# Nanobody mutations against a KaiB family protein

The target is a circadian clock KaiB family protein from Alphaproteobacteria.

Target sequence: MSRGSTDRPFFHLHLFIAGETPGAERALAQRARLIEALGPGVAIEIVDILQSPAKAEAAGVIATPTLSDESRTPPRRIVGDLSDAAKVIEFFSLPRRSTSA

Starting nanobody, numbered sequentially rather than by an antibody scheme: QVQLQESGGGLVQAGGSLRLSCAASGTISSIIFMGWYRQAPGKERELVAGISKSGSTIYADSVKSRFTISRDNAKNTVYLQMNSLKPEDTAVYYCAALVSGKYLTLYWGQGTQVTVSS

A model of the two together, with the target as the first chain:
Amino acid sequence: MSRGSTDRPFFHLHLFIAGETPGAERALAQRARLIEALGPGVAIEIVDILQSPAKAEAAGVIATPTLSDESRTPPRRIVGDLSDAAKVIEFFSLPRRSTSA
Amino acid sequence: QVQLQESGGGLVQAGGSLRLSCAASGTISSIIFMGWYRQAPGKERELVAGISKSGSTIYADSVKSRFTISRDNAKNTVYLQMNSLKPEDTAVYYCAALVSGKYLTLYWGQGTQVTVSS
């Protein structure tokens, strides 16, 4: 018995980037790969700190790229390297996408 | 690793001009973007003008044609020339520098008050 994967996200993360830089481009690609591994239960909102510095200040984020779960107290964050999706998923205790292969 | 020192704020009549300065020190060769932001009471801090290491500039629509950002590389200083000032330009103005290292980090000055009276 399967339930629809279109339920509202249980997890809302923020990916903080800075402008249109090679580092930001890499972080956005890493986000896309993470989303492929996570299924629809997780949302990762992009925050450009050059456009929205108030959001970075409120979150206490001083470096980019940073992936953050602000729903926790204290917030949990990974700074820099998001290339290992399995480690990211484990760190944030996120649901994995079911695979039939 | 970057320190920013702002100056040039003050009180001015509507229609007047001010020039803000932001002197950078420290590891300034790693700066890839400098900008001016402002925060009025009860509002979020917003980008006013920015200049990249290559000299490319961006401006908020609300200040376009009235404000000019420029850089003096010999002094490691960024300027914001503010002309035709309006009461809605009243805010604390902050200098910011985006520094490239292992990560990109945004550094801030302490801010300088600009007050435009009608």

Every structure and binding effect described here is predicted by computation, not measured.

## 1. L104R

L104R has a neutral predicted effect, and the starting design remains the template. In CDR3, L104 rests against target A18 and T21 while its backbone hydrogen-bonds to target T64. Arginine keeps those bonds, loses the nonpolar contacts and brings a positive charge near target R26. The contacts do not explain why this costs so little.

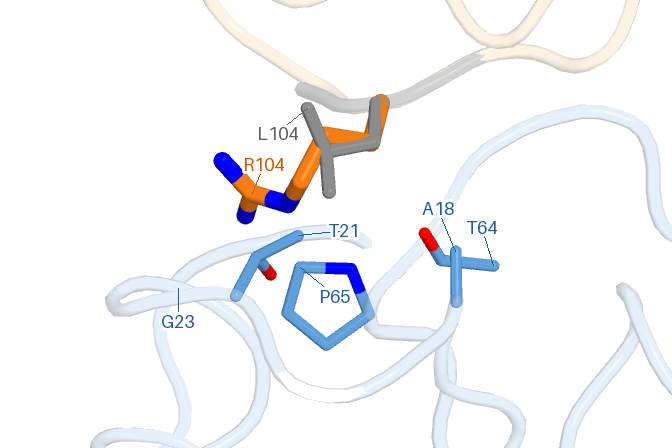
L104R beside target A18, T21 and T64, with the old side chain in gray, the new one in orange and target residues in blue. Throughout, dashed lines are the polar contacts of just the one model drawn; the text counts only contacts that most of the models share.

## 2. L106E

The calculation disfavors L106E. L106, also in CDR3, lies against target I49 and L50, whereas the glutamate candidate cannot be placed reliably on the target. A carboxylate is probably costly to bury against these aliphatic side chains.

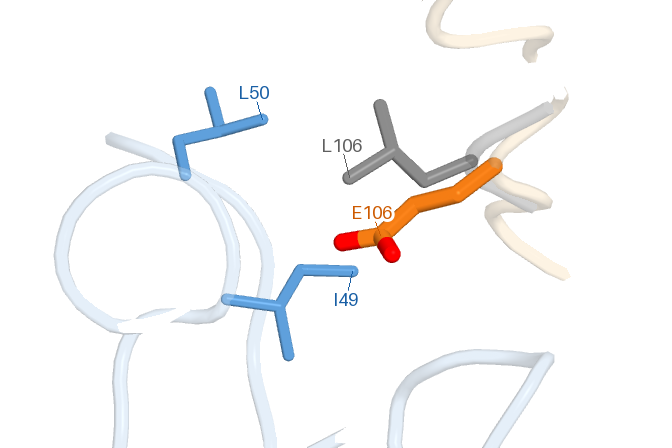
L106E laid onto the template's pose, with target I49 and L50.

## 3. F33Q

For F33Q, the predicted effect is negative. The CDR1 ring of F33 covers part of target L50, and with glutamine the binding mode becomes uncertain. A flexible polar amide is likely a poor substitute for that hydrophobic surface.

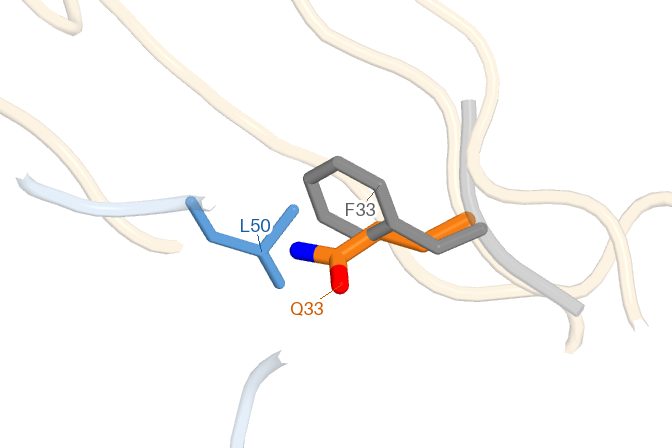
F33Q with target L50.

## 4. T105W

T105W is disfavored by the calculation. T105, in CDR3, only grazes target I62 and A63. Tryptophan offers much more surface but yields no dependable model of the complex, perhaps because the indole is too bulky here.

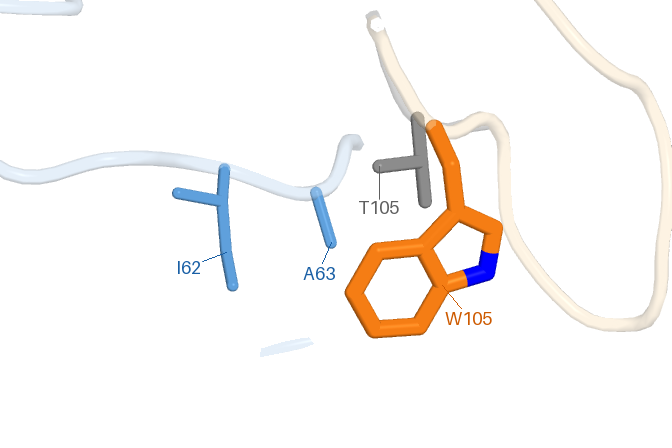
T105W with target I62 and A63.

## 5. I58K

The predicted effect of I58K is positive, and this candidate becomes the template. I58, in CDR2, has no consistent contact with the target, while lysine just reaches target Q51. Elsewhere, the salt bridge between binder R45 and target E57 disappears. Lysine generally suits an exposed position, but these contact changes do not account for the gain.

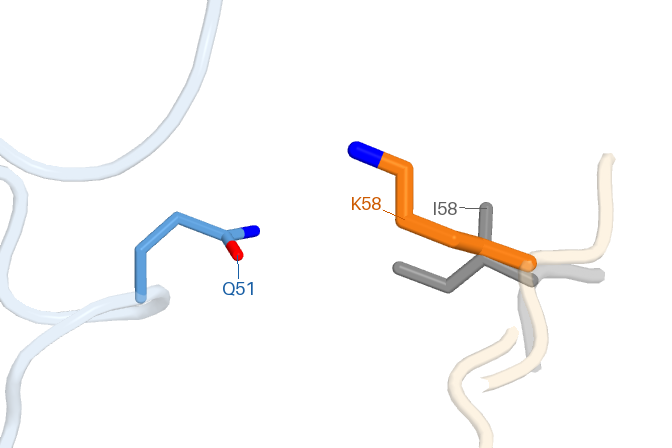
I58K with target Q51.

## 6. T105F

T105F is disfavored, so threonine stays. In this template T105 sits against target I62, and phenylalanine extends the contact to target A63. Wider contact thus brings no predicted benefit. Together with the tryptophan result, this suggests that aromatic rings fit the position poorly.

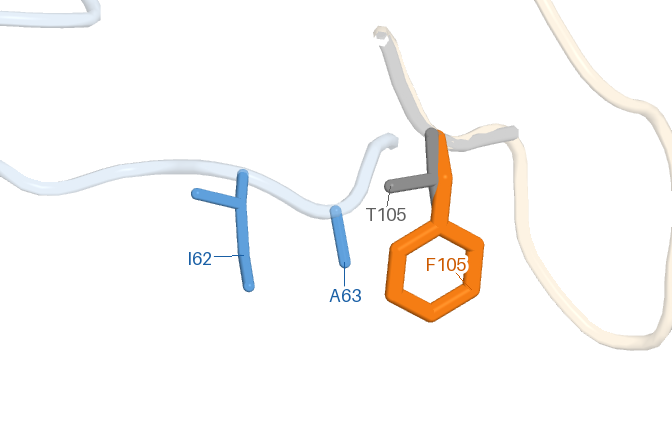
T105F with target I62 and A63.

## 7. L106G

L106G has a strongly negative predicted effect. Besides contacting target I49 and L50, L106 in this template forms a backbone hydrogen bond with target I62. With glycine, no reliable complex emerges. Removing the side chain probably leaves a hydrophobic gap and may also loosen the loop.

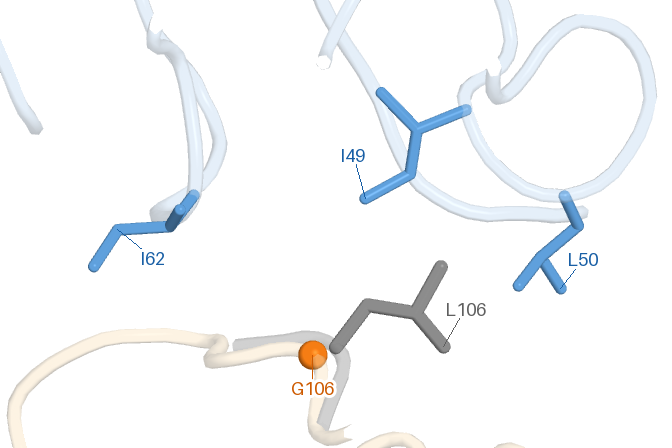
L106G laid onto the template's pose, with target I49, L50 and I62.

## 8. Y103L

The calculation is indifferent to Y103L, and tyrosine is retained. Y103, in CDR3, lies across target A63, V79 and G80. Leucine keeps A63 and V79 and trades G80 for T64, suggesting that an aliphatic group can cover this patch about as well as a ring.

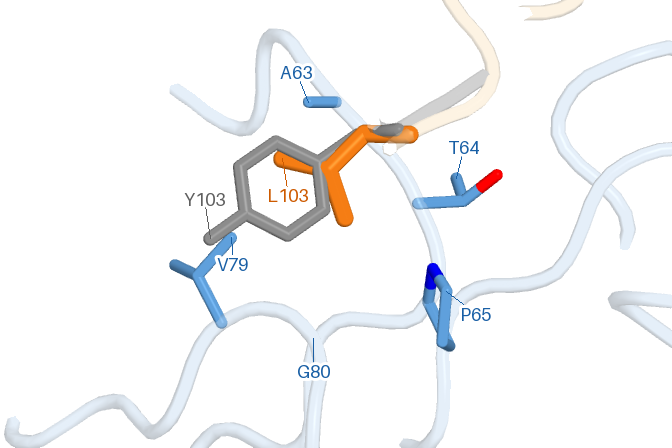
Y103L with target A63, T64, V79 and G80.

## 9. L98W

L98W is strongly disfavored by the calculation. The CDR3 residue L98 fits against target A18 and L50, but the tryptophan candidate has no well-defined placement. Both side chains are hydrophobic, so the likely problem is too little room for the indole.

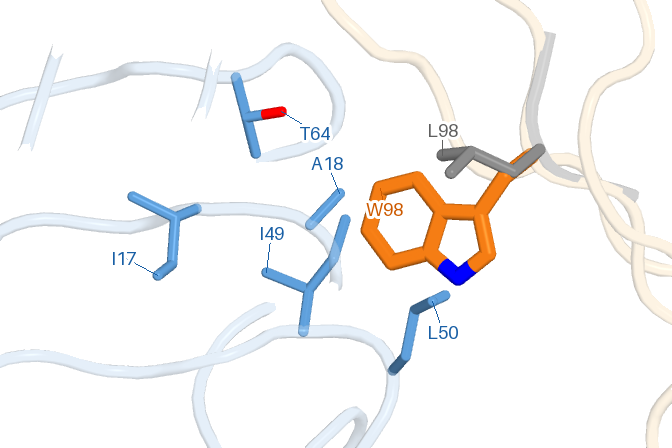
L98W laid onto the template's pose, with target A18, L50 and nearby residues.

## 10. L106I

For L106I, the predicted effect is strongly negative. The template's contacts with target I49, L50 and I62 give way to an uncertain binding mode. Isoleucine matches leucine in size but branches closer to the backbone. With glutamate and glycine also disfavored, the site appears to need leucine's shape as well as its hydrophobicity.

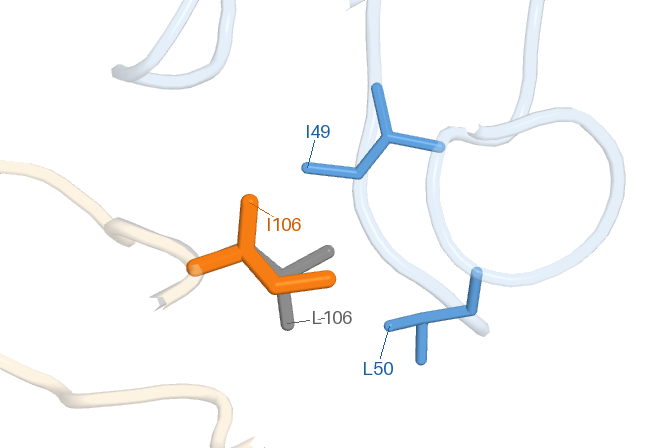
L106I with target I49 and L50.

## 11. I32V

I32V leaves the prediction essentially unchanged and is not adopted. Both residues at this CDR1 position merely brush target T21, so shortening the side chain probably removes little useful contact.

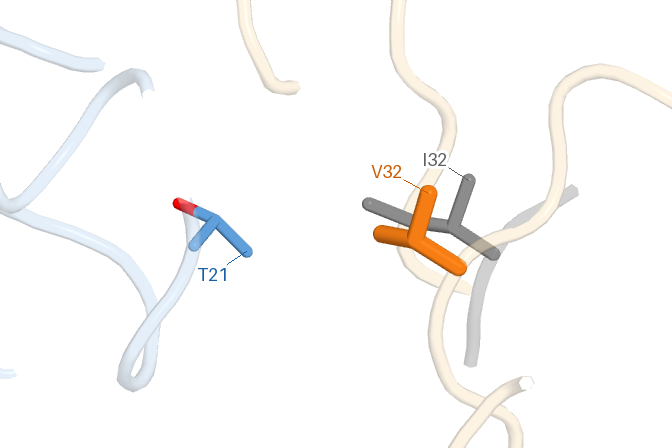
I32V with target T21.

## 12. L104Y

The calculation strongly favors L104Y, which joins K58 in the template. Tyrosine gives up leucine's contact with target A18 but keeps T21 and the backbone-mediated bonds to T64. It also reaches target G23, in a helix, and hydrogen-bonds to its backbone. Glycine leaves the main chain accessible, and a rigid ring with a polar tip plausibly makes good use of that opening.

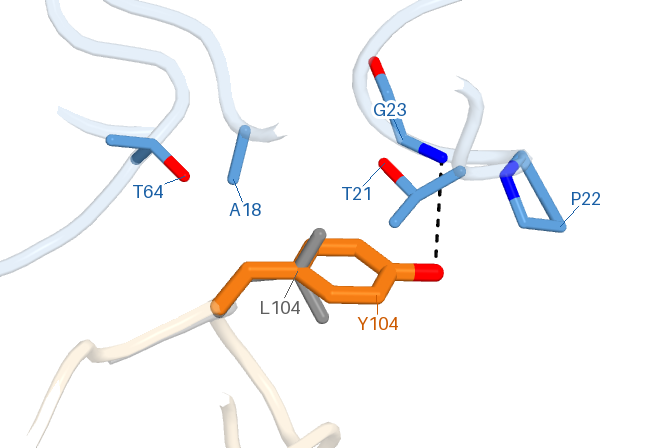
L104Y with target A18, T21, G23 and T64.

## 13. Y103F

The predicted effect of Y103F is neutral, and the template is unchanged. Phenylalanine preserves the contacts with target A63, V79 and G80. As the leucine candidate also suggests, the hydroxyl seems dispensable here.

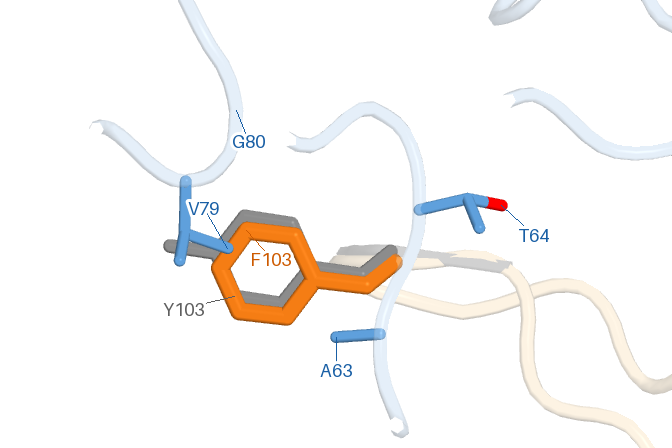
Y103F with target A63, V79 and G80.

## 14. Y104R

Y104R is strongly disfavored. Arginine still contacts target G23 and keeps the bonds to T64, but it loses the T21 contact and the G23 hydrogen bond, and again approaches the like charge of target R26. Since arginine earlier matched leucine, the drop probably reflects the loss of tyrosine's advantages more than charge repulsion.

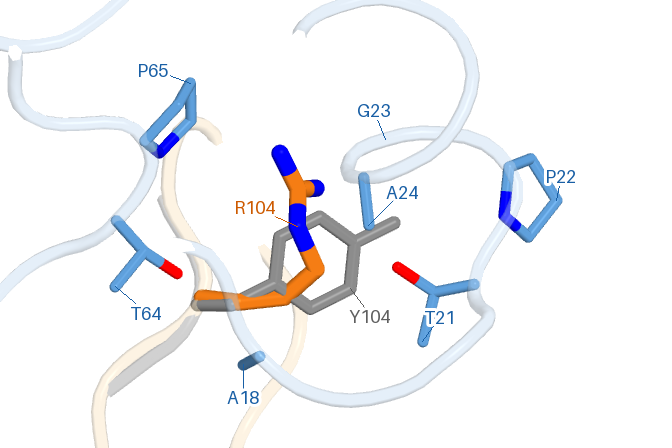
Y104R with target T21, G23 and T64.

## 15. L98Q

L98Q has a strongly negative predicted effect. Glutamine replaces leucine's nonpolar contacts at target A18 and L50 with a hydrogen bond to the A18 backbone, while binder R45 gains contact with target P53. Neither addition appears to compensate. Taken with L98W, this points to a site that prefers a medium-sized hydrophobic residue.

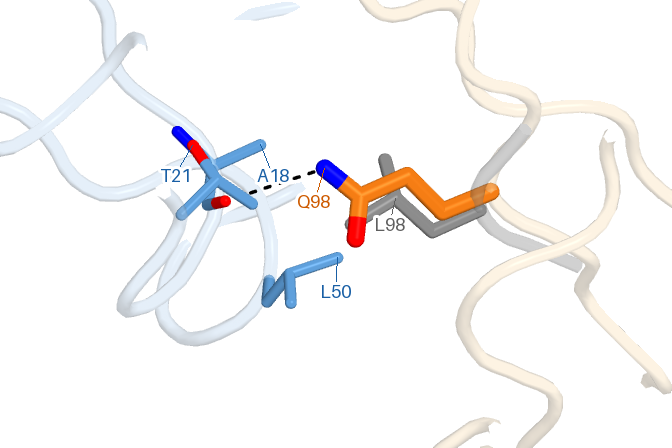
L98Q with target A18, T21 and L50.

## 16. Y103R

The calculation disfavors Y103R. Arginine maintains contact with target A63 and V79 but not G80. Leucine also loses G80 without penalty, so the more likely cause is the charged group on a largely nonpolar patch.

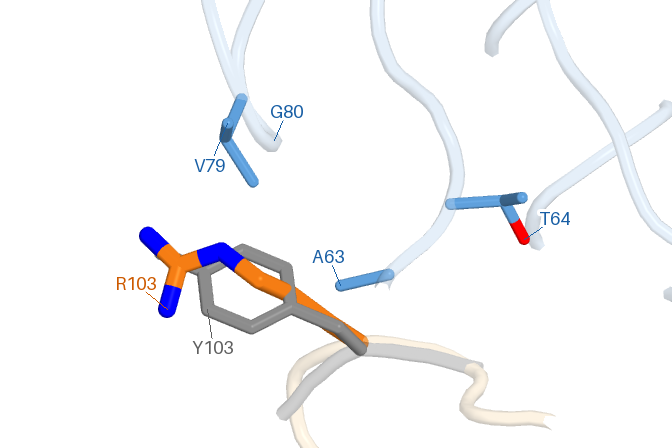
Y103R with target A63, V79 and G80.

## 17. T105I

T105I is favored and is carried forward with K58 and Y104. Threonine makes only glancing contact with target I62 and A63 in this template, whereas isoleucine settles against A63. It keeps threonine's β-branching and adds nonpolar surface, plausibly without the bulk of the aromatic residues tried here.

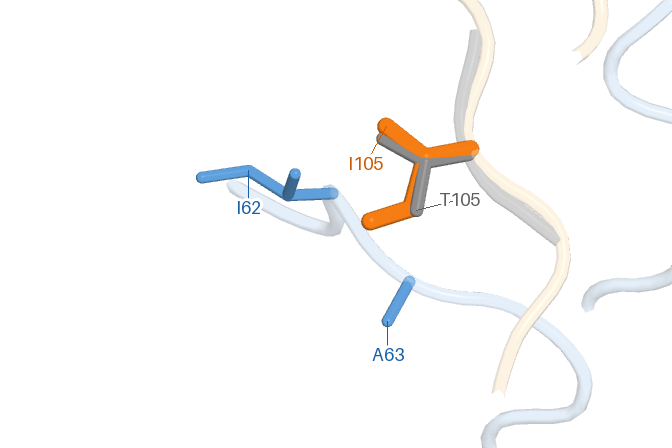
T105I with target I62 and A63.

## 18. Y104F

For Y104F, the predicted effect is negative, and tyrosine is kept. Phenylalanine retains the contacts with target T21 and G23 and the bonds to T64, but cannot hydrogen-bond to the G23 backbone. Because only the hydroxyl is removed, the comparison supports a contribution from that bond.

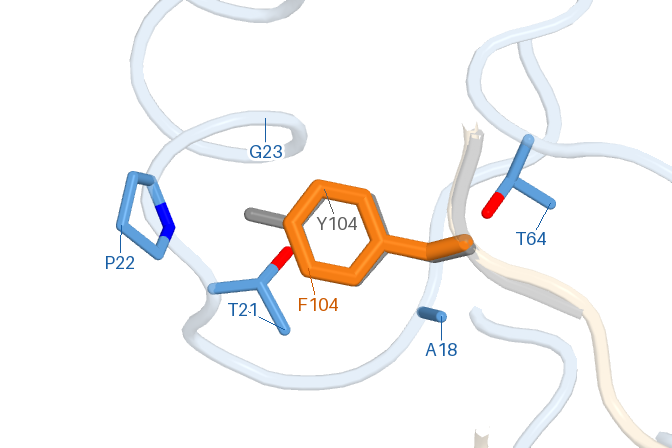
Y104F with target T21, G23 and T64.

## Final design and target preferences

The best design carries I58K, L104Y and T105I. It is strongly favored over the starting nanobody by the calculation, and its interface is modelled with confidence.

Final sequence: QVQLQESGGGLVQAGGSLRLSCAASGTISSIIFMGWYRQAPGKERELVAGISKSGSTKYADSVKSRFTISRDNAKNTVYLQMNSLKPEDTAVYYCAALVSGKYYILYWGQGTQVTVSS

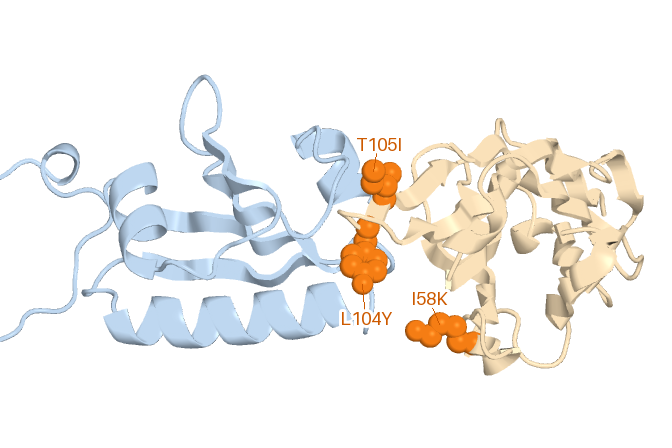
The final complex, with the target in pale blue, the binder in pale orange and the mutated side chains as orange spheres.

The predictions favor close hydrophobic coverage around target L50, supplied by binder F33, L98 and L106, with the two leucines also reaching target A18 and I49, respectively. Polar replacements are disfavored at all three positions, as are tryptophan at 98 and glycine or isoleucine at 106. Framework residues Y37, E44 and W108 extend the modelled interface over target L50, P53 and A54, but their contributions are untested.

At binder position 104, the predictions favor tyrosine, whose ring meets target T21 and G23, whose hydroxyl can bond to the G23 backbone, and whose own backbone pairs with target T64. Position 103 accepts tyrosine, phenylalanine or leucine against target A63 and V79, while arginine is best avoided. Position 105 prefers isoleucine against target A63 and disfavors aromatic rings. At the periphery, position 32 tolerates valine, and lysine is favored at 58 for reasons the contacts leave unclear.